A nanobody against an acyl carrier protein

The target is an acyl carrier protein from Salinibacterium sp., a member of a family of small proteins that shuttle acyl chains between enzymes.

Target sequence: MEQSEFIRLIAEILEVDADTVTAESLLDDLDWDSMSNLSFIAELDDTFGITVTSDELANASTVADLFALTTRGGA

The site is mostly helical. Nonpolar residues such as I13, M35, L38 and A42 lie among the acidic E12, E43, D45 and D46, with E15 on an adjoining loop.

Starting nanobody, numbered sequentially along the chain: QVQLQESGGGLVQAGGSLRLSCAASGQTSGIIFIGWFRQAPGKEREFVALITWRSGNTYYADSVQGRFTISRDNAETTVYLQMNSLKPEDTAVYYCAARVRIYSGGSYLTYYWGQGTQVTVSS

A model of the two together, with the target as the first chain:
């Protein structure tokens, strides 16, 4: 998944325009909450076949941190 | 548009069981998951359980893991929540919700919510 596609997905989950989201955006500034976590986990599972845990999400601070979870191994 | 109708709520003693149903109708092709949420008076709405639509995987809140089971009727768009070993702290209005992707002027995600069904667990 390309980073631009990922940023669009984050904007869809948050129900905001994609131009308001960057890789450097802080999740706290975006009002990312437990409902956002659920949508993210479910979308990655159902659409992309990627498994993400609640513990991995708890360690994420930025959109880039979430993107790293999609590349396996969280690099 | 997706319409959701909950049923199966009621009054039950602690340790008892109830089964909730959520019937989905309308344009169901964009569903990502259907799930259950609950809200007690004066509290925030909280996640209970969900089932992903294509993969059929299930996810549970820690507070209900091992006591509640979410399932789906393969022939119809009906989702069930089997609630066992009920506790007074499970008392809430239970809402069915669908997370749906919409293709209209672009792609976006939204929630559709049912009207809620009351579950009351007496001690």
């Amino acid at each position: 998944m390309e980073q631009s596609e990922f940023i669009r997905l984050i904007a869809e989950i948050l129900e905001v325009d994609a131009d308001t989201v960057t890789a450097e955006s802080l999740l706290d500034d975006l009002d990312w909450d437990s409902m956002s976590n659920l949508s993210f986990i479910a979308e990655l599972d159902d659409t992309f076949g990627i498994t993400v845990t609640s513990d991995e999400l708890a360690n994420a601070s930025t959109v880039a941190d979430l993107f790293a979870l999609t590349t396996r191994g969280g690099a | 548009q997706v319409q959701l109708q909950e049923s199966g709520g009621g009054l039950v003693q602690a340790g008892g069981s109830l089964r909730l149903s959520c019937a989905a109708s309308g344009q169901t092709s964009g569903i990502i998951f259907i799930g259950w949420f609950r809200q007690a008076p004066g509290k925030e709405r909280e996640f209970v359980a969900l089932i992903t639509w294509r993969s059929g995987n299930t996810y549970y809140a820690d507070s209900v893991q091992g006591r509640f089971t979410i399932s789906r009727d393969n022939a119809e768009t009906t989702v069930y929540l089997q609630m066992n070993s009920l506790k007074p702290e499970d008392t809430a209005v239970y809402y069915c919700a669908a997370r749906v992707r919409i293709y209209s002027g672009g792609s976006y995600l939204t929630y559709y919510w049912g009207q809620g069904t009351q579950v009351t667990v007496s001690s």

All structures and binding changes here come from computation, and none has been observed experimentally. Every replacement is in the nanobody, and each mutant is compared with the baseline, the best design so far.

We begin with F33Q, R54H and S55R. F33 in CDR1 packs on the target's A42. In CDR2, R54 forms a salt bridge with the target's D46, and S55 hydrogen-bonds to D45 and D46. Predicted affinity decreases sharply. Q33 still touches A42 and R55 bonds to the target's backbone, but the salt bridge disappears. The three contributions cannot be separated here.

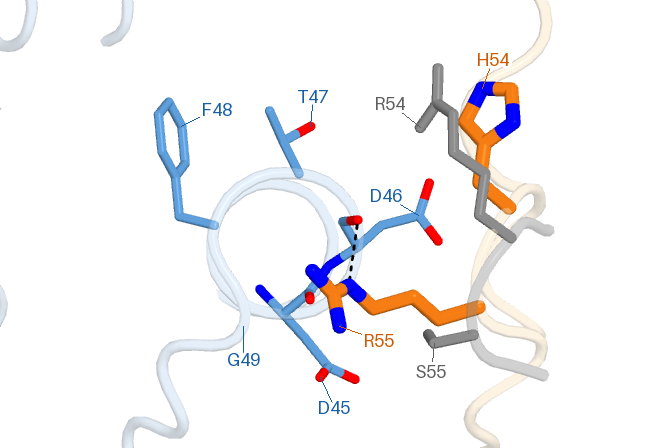
S55R and R54H near target D45, D46 and G49, with old side chains gray, new ones orange and target residues blue. These views use one predicted model apiece and draw its polar contacts as dashes; the text counts only contacts that most of the models share.

L109I changes a CDR3 leucine that rests on the target's E12 and I13. The predicted effect is negative. Isoleucine keeps only the E12 contact, so its different branching may fit I13 poorly in this setting.

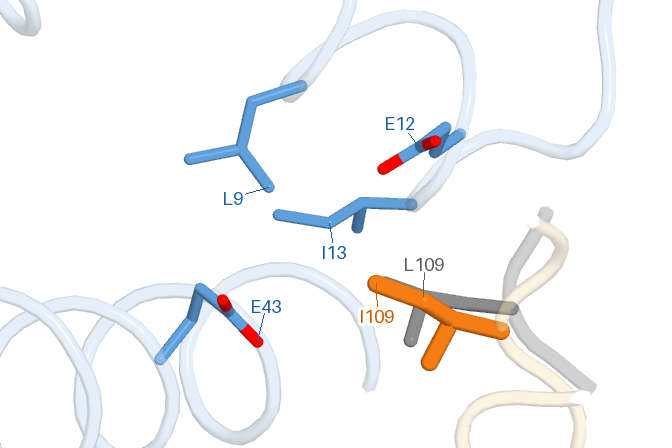
L109I beside target E12 and I13.

Y111D replaces a CDR3 tyrosine lying against the target's M35. Predicted affinity decreases greatly. Aspartate hardly reaches M35, and the nanobody's R54 and R99 lose their salt bridges. Trading a packing ring for a negative charge is probably costly beside so acidic a target.

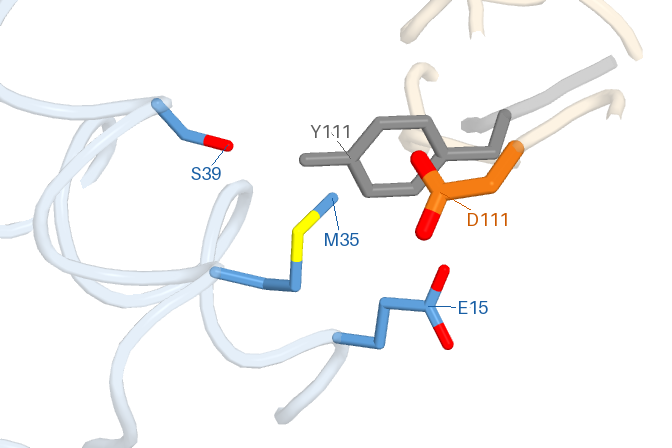
Y111D with target E15, M35 and S39.

Y108N alters a CDR3 residue that only grazes the target's E12. Here the predicted effect is negative. Asparagine grazes E12 too, and the contacts offer no explanation.

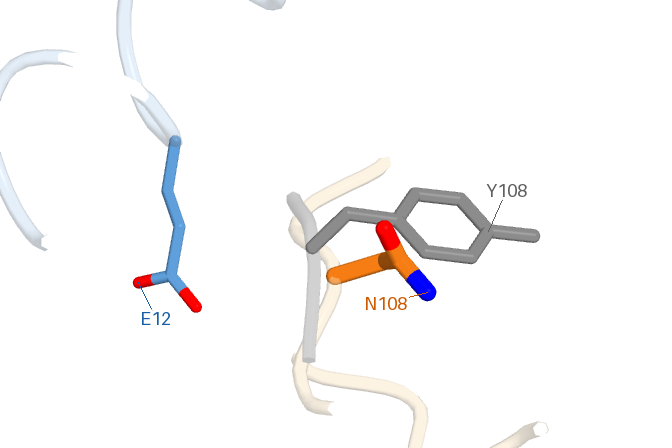
Y108N near target E12.

R54H now comes alone, replacing the arginine that packs and pairs with the target's D46. Predicted affinity increases, and this becomes the baseline. Histidine keeps the packing and backbone bond while exchanging the salt bridge for a hydrogen bond, and the nanobody's S55 gains another bond to D46. Local fit seems to matter more here than charge.

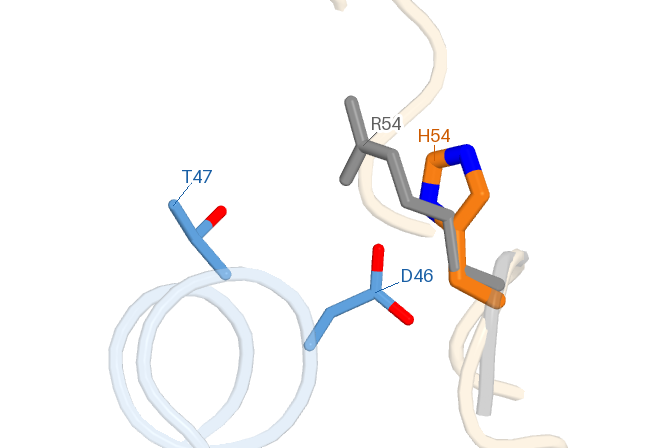
R54H beside target D46 and T47.

The next mutant combines I32F, S107G and Y108R. I32 in CDR1 packs on the target's A42 and E43, while in CDR3, S107 hydrogen-bonds to E12 and Y108 brushes it. The predicted effect is strongly negative. Neither G107 nor R108 holds a steady contact. F32 extends to D46, and the nanobody's W53 loses its backbone bond there. Crowding and the missing serine hydroxyl are both plausible causes.

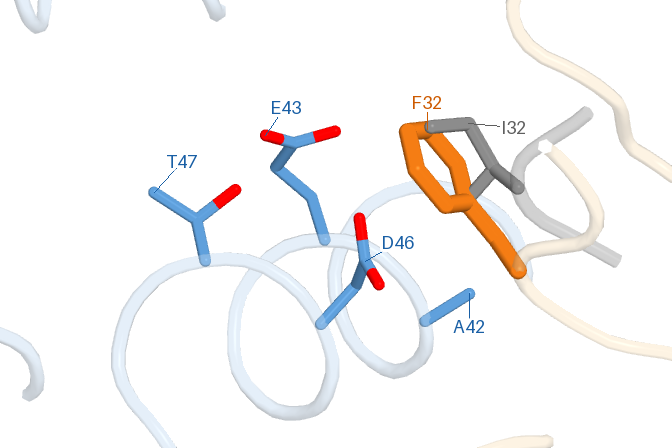
I32F with target A42, E43 and D46.

I32Y puts a tyrosine in place of that same isoleucine on the target's A42 and E43. A large decrease in predicted affinity follows. Tyrosine adds hydrogen bonds to S39 and E43, yet W53 again loses its bond to D46. A ring here probably displaces CDR2, at a cost the new bonds cannot repay.

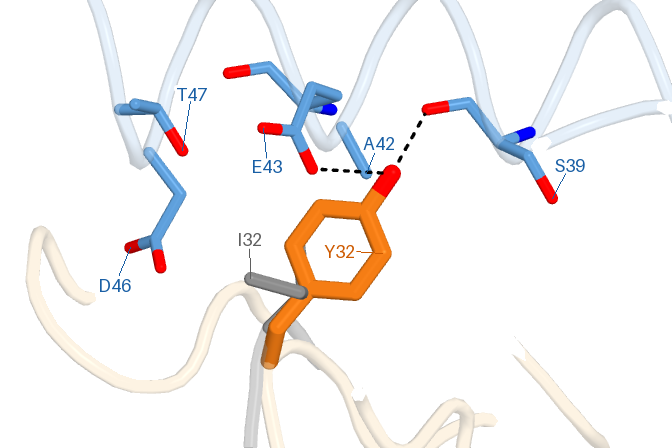
I32Y with target S39, A42, E43 and D46.

N57S shortens a CDR2 residue that packs against and hydrogen-bonds to the target's D45. Predicted affinity is essentially unchanged, so N57 stays. Serine gives up the packing but keeps the bond, which may be all this position needs.

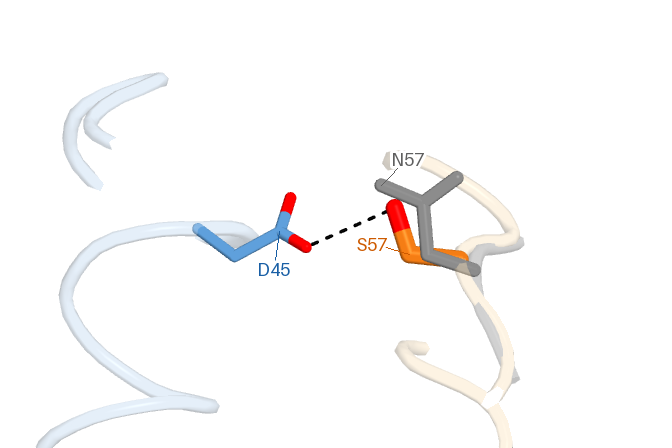
N57S beside target D45.

R99N replaces a CDR3 arginine that forms a salt bridge with the target's E15 and hydrogen-bonds to S39 and the backbone of I13. The predicted effect is positive, and N99 joins H54 in the baseline. Asparagine keeps only the S39 bond, but the nanobody's S107 now packs on E12, Y108 packs on E15, and L109 bonds to E12 backbone to backbone. The shorter side chain probably lets the loop settle closer.

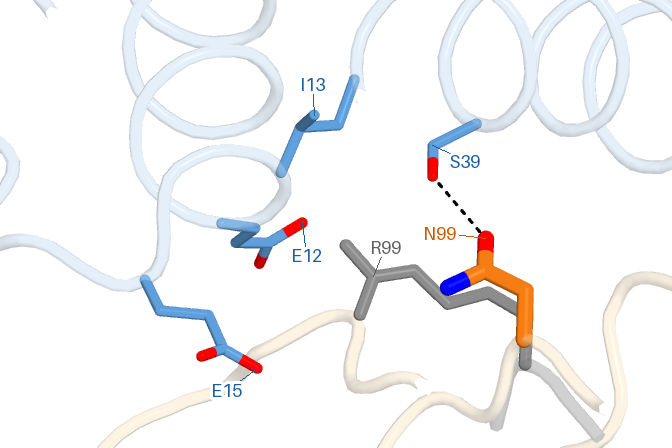
R99N with target E12, I13, E15 and S39.

T52I, N99A and R101F come together. T52 in CDR2 packs on the target's A42, D45 and D46. In CDR3, N99 bonds to S39 and R101 forms salt bridges with E12 and E43. Predicted affinity decreases steeply. I52 and F101 still pack, but the salt bridges and N99's bond vanish, as do two CDR2 backbone bonds to D46. Nonpolar contact seems a poor substitute, though no single replacement can be blamed.

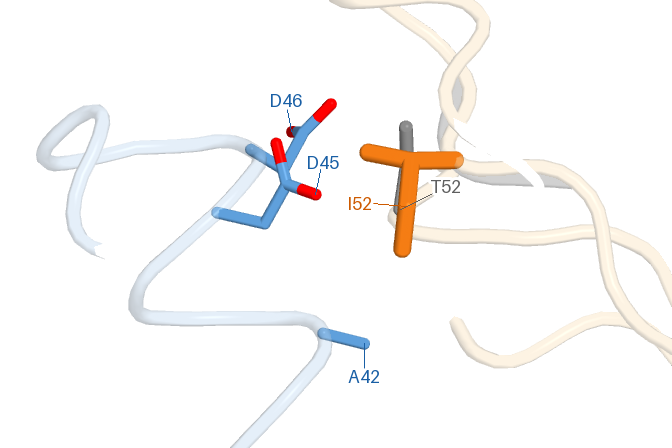
T52I with target A42, D45 and D46.

N57S returns on the newer baseline, where asparagine still packs and bonds with the target's D45. The predicted effect is neutral, and the baseline stands. Serine again keeps the hydrogen bond, suggesting that either small polar residue serves.

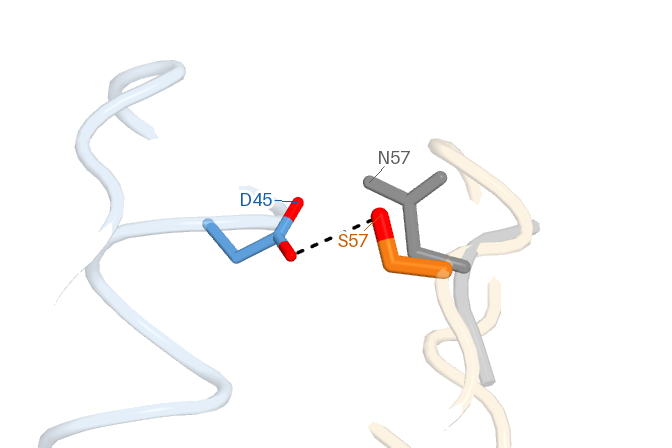
N57S next to target D45.

S55R alone replaces the serine bonded to the target's D45 and D46. Predicted affinity holds about level, and serine stays. Arginine bonds to the backbone of both and packs on D46 and G49 without forming a salt bridge, apparently an even trade. Since neither this nor R54H hurts individually, suspicion in the first mutant falls on F33Q, although it is never tested alone.

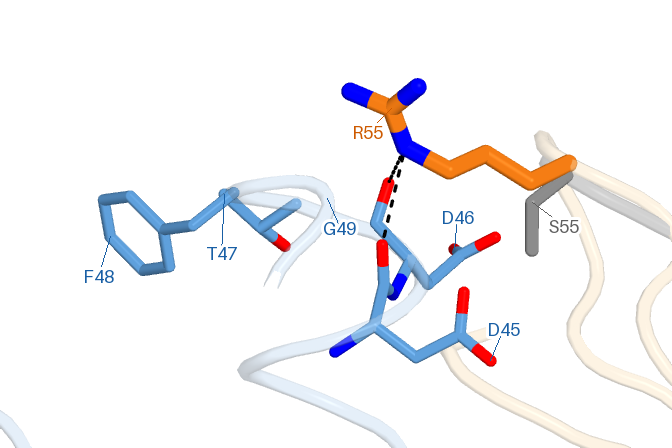
S55R with target D45, D46 and G49.

R101F by itself replaces the arginine bridging the target's E12 and E43. Predicted affinity decreases. The ring packs on both glutamates but cannot balance their charge, which likely explains the loss.

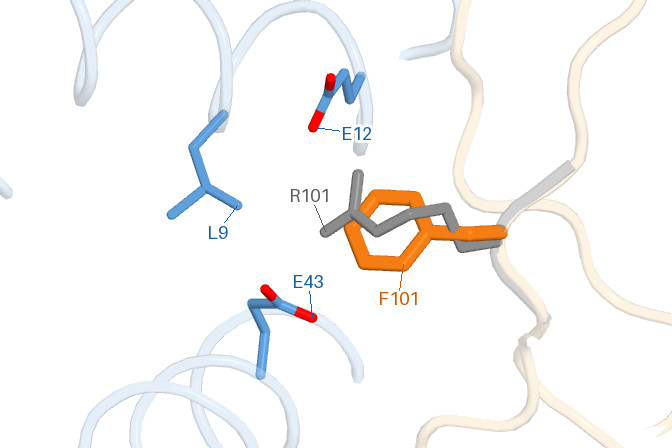
R101F with target L9, E12 and E43.

Y108R changes the tyrosine that now rests on the target's E15. There is no appreciable predicted effect, and tyrosine is retained. Arginine also packs on E15, with no salt bridge. Given the earlier asparagine result, size may count for more than charge, though the baselines differ.

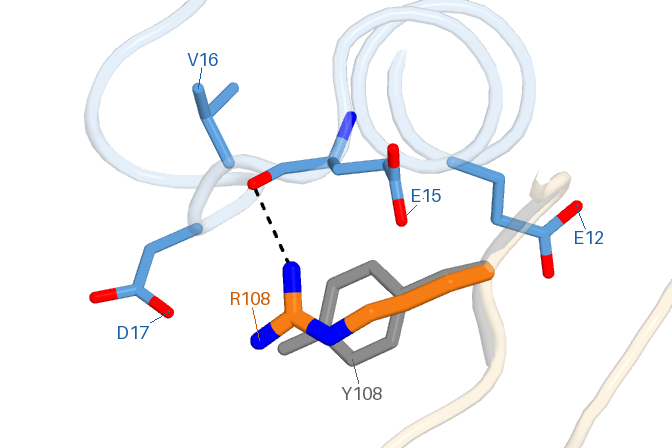
Y108R near target E12, E15 and D17.

Another mutant carries I32Y, W53R and Y59N. I32 packs on the target's A42 and E43. In CDR2, W53 makes a backbone bond to D46, while Y59 packs on I41 and D45 and bonds to D45. The predicted effect is heavily negative. Y32 keeps only E43, R53 has no stable contact, and N59 scarcely reaches I41. I32Y is already costly alone, so the share of the other two is unclear.

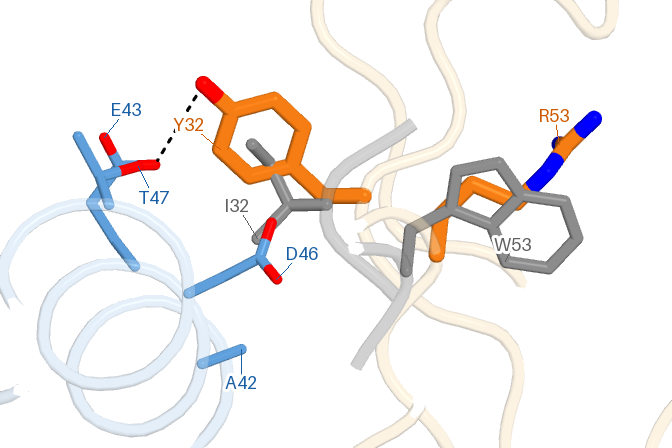
I32Y and W53R with target A42, E43 and D46.

I31H, R101F and Y111R are then combined. I31 in CDR1 skims the target's D46, R101 pairs with E12 and E43, and Y111 now bonds to S39 as well as packing and bonding with M35. Predicted affinity decreases drastically. The mutant cannot be placed reliably on the target, so its contacts are unknown. Losing both R101 and Y111 plausibly removes too much of CDR3's hold.

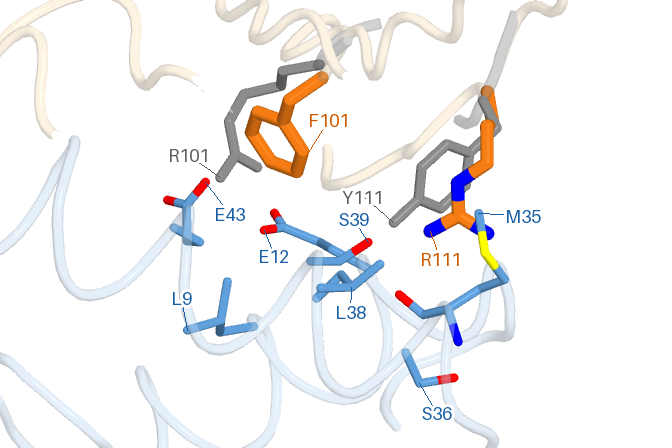
Y111R and R101F, overlaid on the baseline's pose, with target E12, M35, S39 and E43.

H54I, S55R and L109I form the next mutant. H54 packs and bonds with the target's D46, S55 bonds to D45 and D46, and L109 packs on I13 and E43 while bonding to E12's backbone. Predicted affinity increases, and all three enter the baseline. I54 keeps the packing and backbone bond, R55 reaches G49, and the nanobody's T52 gains a bond to D46. I109 now packs on both E12 and I13, so its earlier cost may have depended on the loop's arrangement before R99N. H54I is never tested alone, and the gain belongs to the combination.

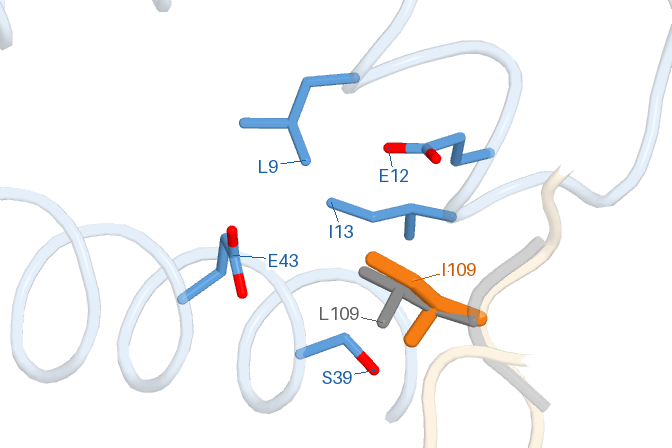
L109I with target E12, I13 and E43.

This mutant is the best overall, with a confidently modelled interface and much higher predicted affinity than the start. Its net replacements are R54I, S55R, R99N and L109I.

Final nanobody: QVQLQESGGGLVQAGGSLRLSCAASGQTSGIIFIGWFRQAPGKEREFVALITWIRGNTYYADSVQGRFTISRDNAETTVYLQMNSLKPEDTAVYYCAANVRIYSGGSYITYYWGQGTQVTVSS

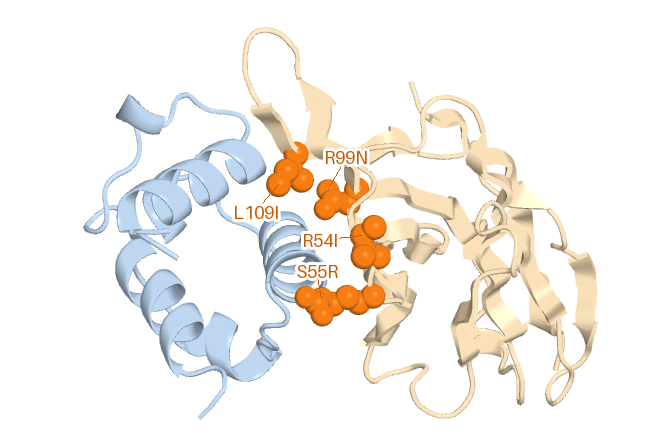
The final complex, with the target pale blue, the nanobody pale orange and side chains that differ from the start as orange spheres.

The predictions favor a binder that covers the target's nonpolar patch and bonds to the acids around it. That means a compact hydrophobic residue at nanobody position 32 against target A42, tyrosine at 111 against M35, and arginine at 101 between E12 and E43. F33, Y59 and the framework's F37 and F47 add packing, though their individual worth is untested. CDR2 should keep its backbone bonds to target D46, with histidine or, in the final combination, isoleucine at 54, serine or arginine at 55, and a small hydrogen-bonding residue at 57. In CDR3, the predictions favor asparagine at 99 facing target S39, a sizeable residue at 108, and an aliphatic one at 109 that reaches I13. They argue against rings at 32, aspartate at 111 and phenylalanine at 101. Acidity alone is no reason to add arginine, since predicted affinity increases when those at 54 and 99 are replaced.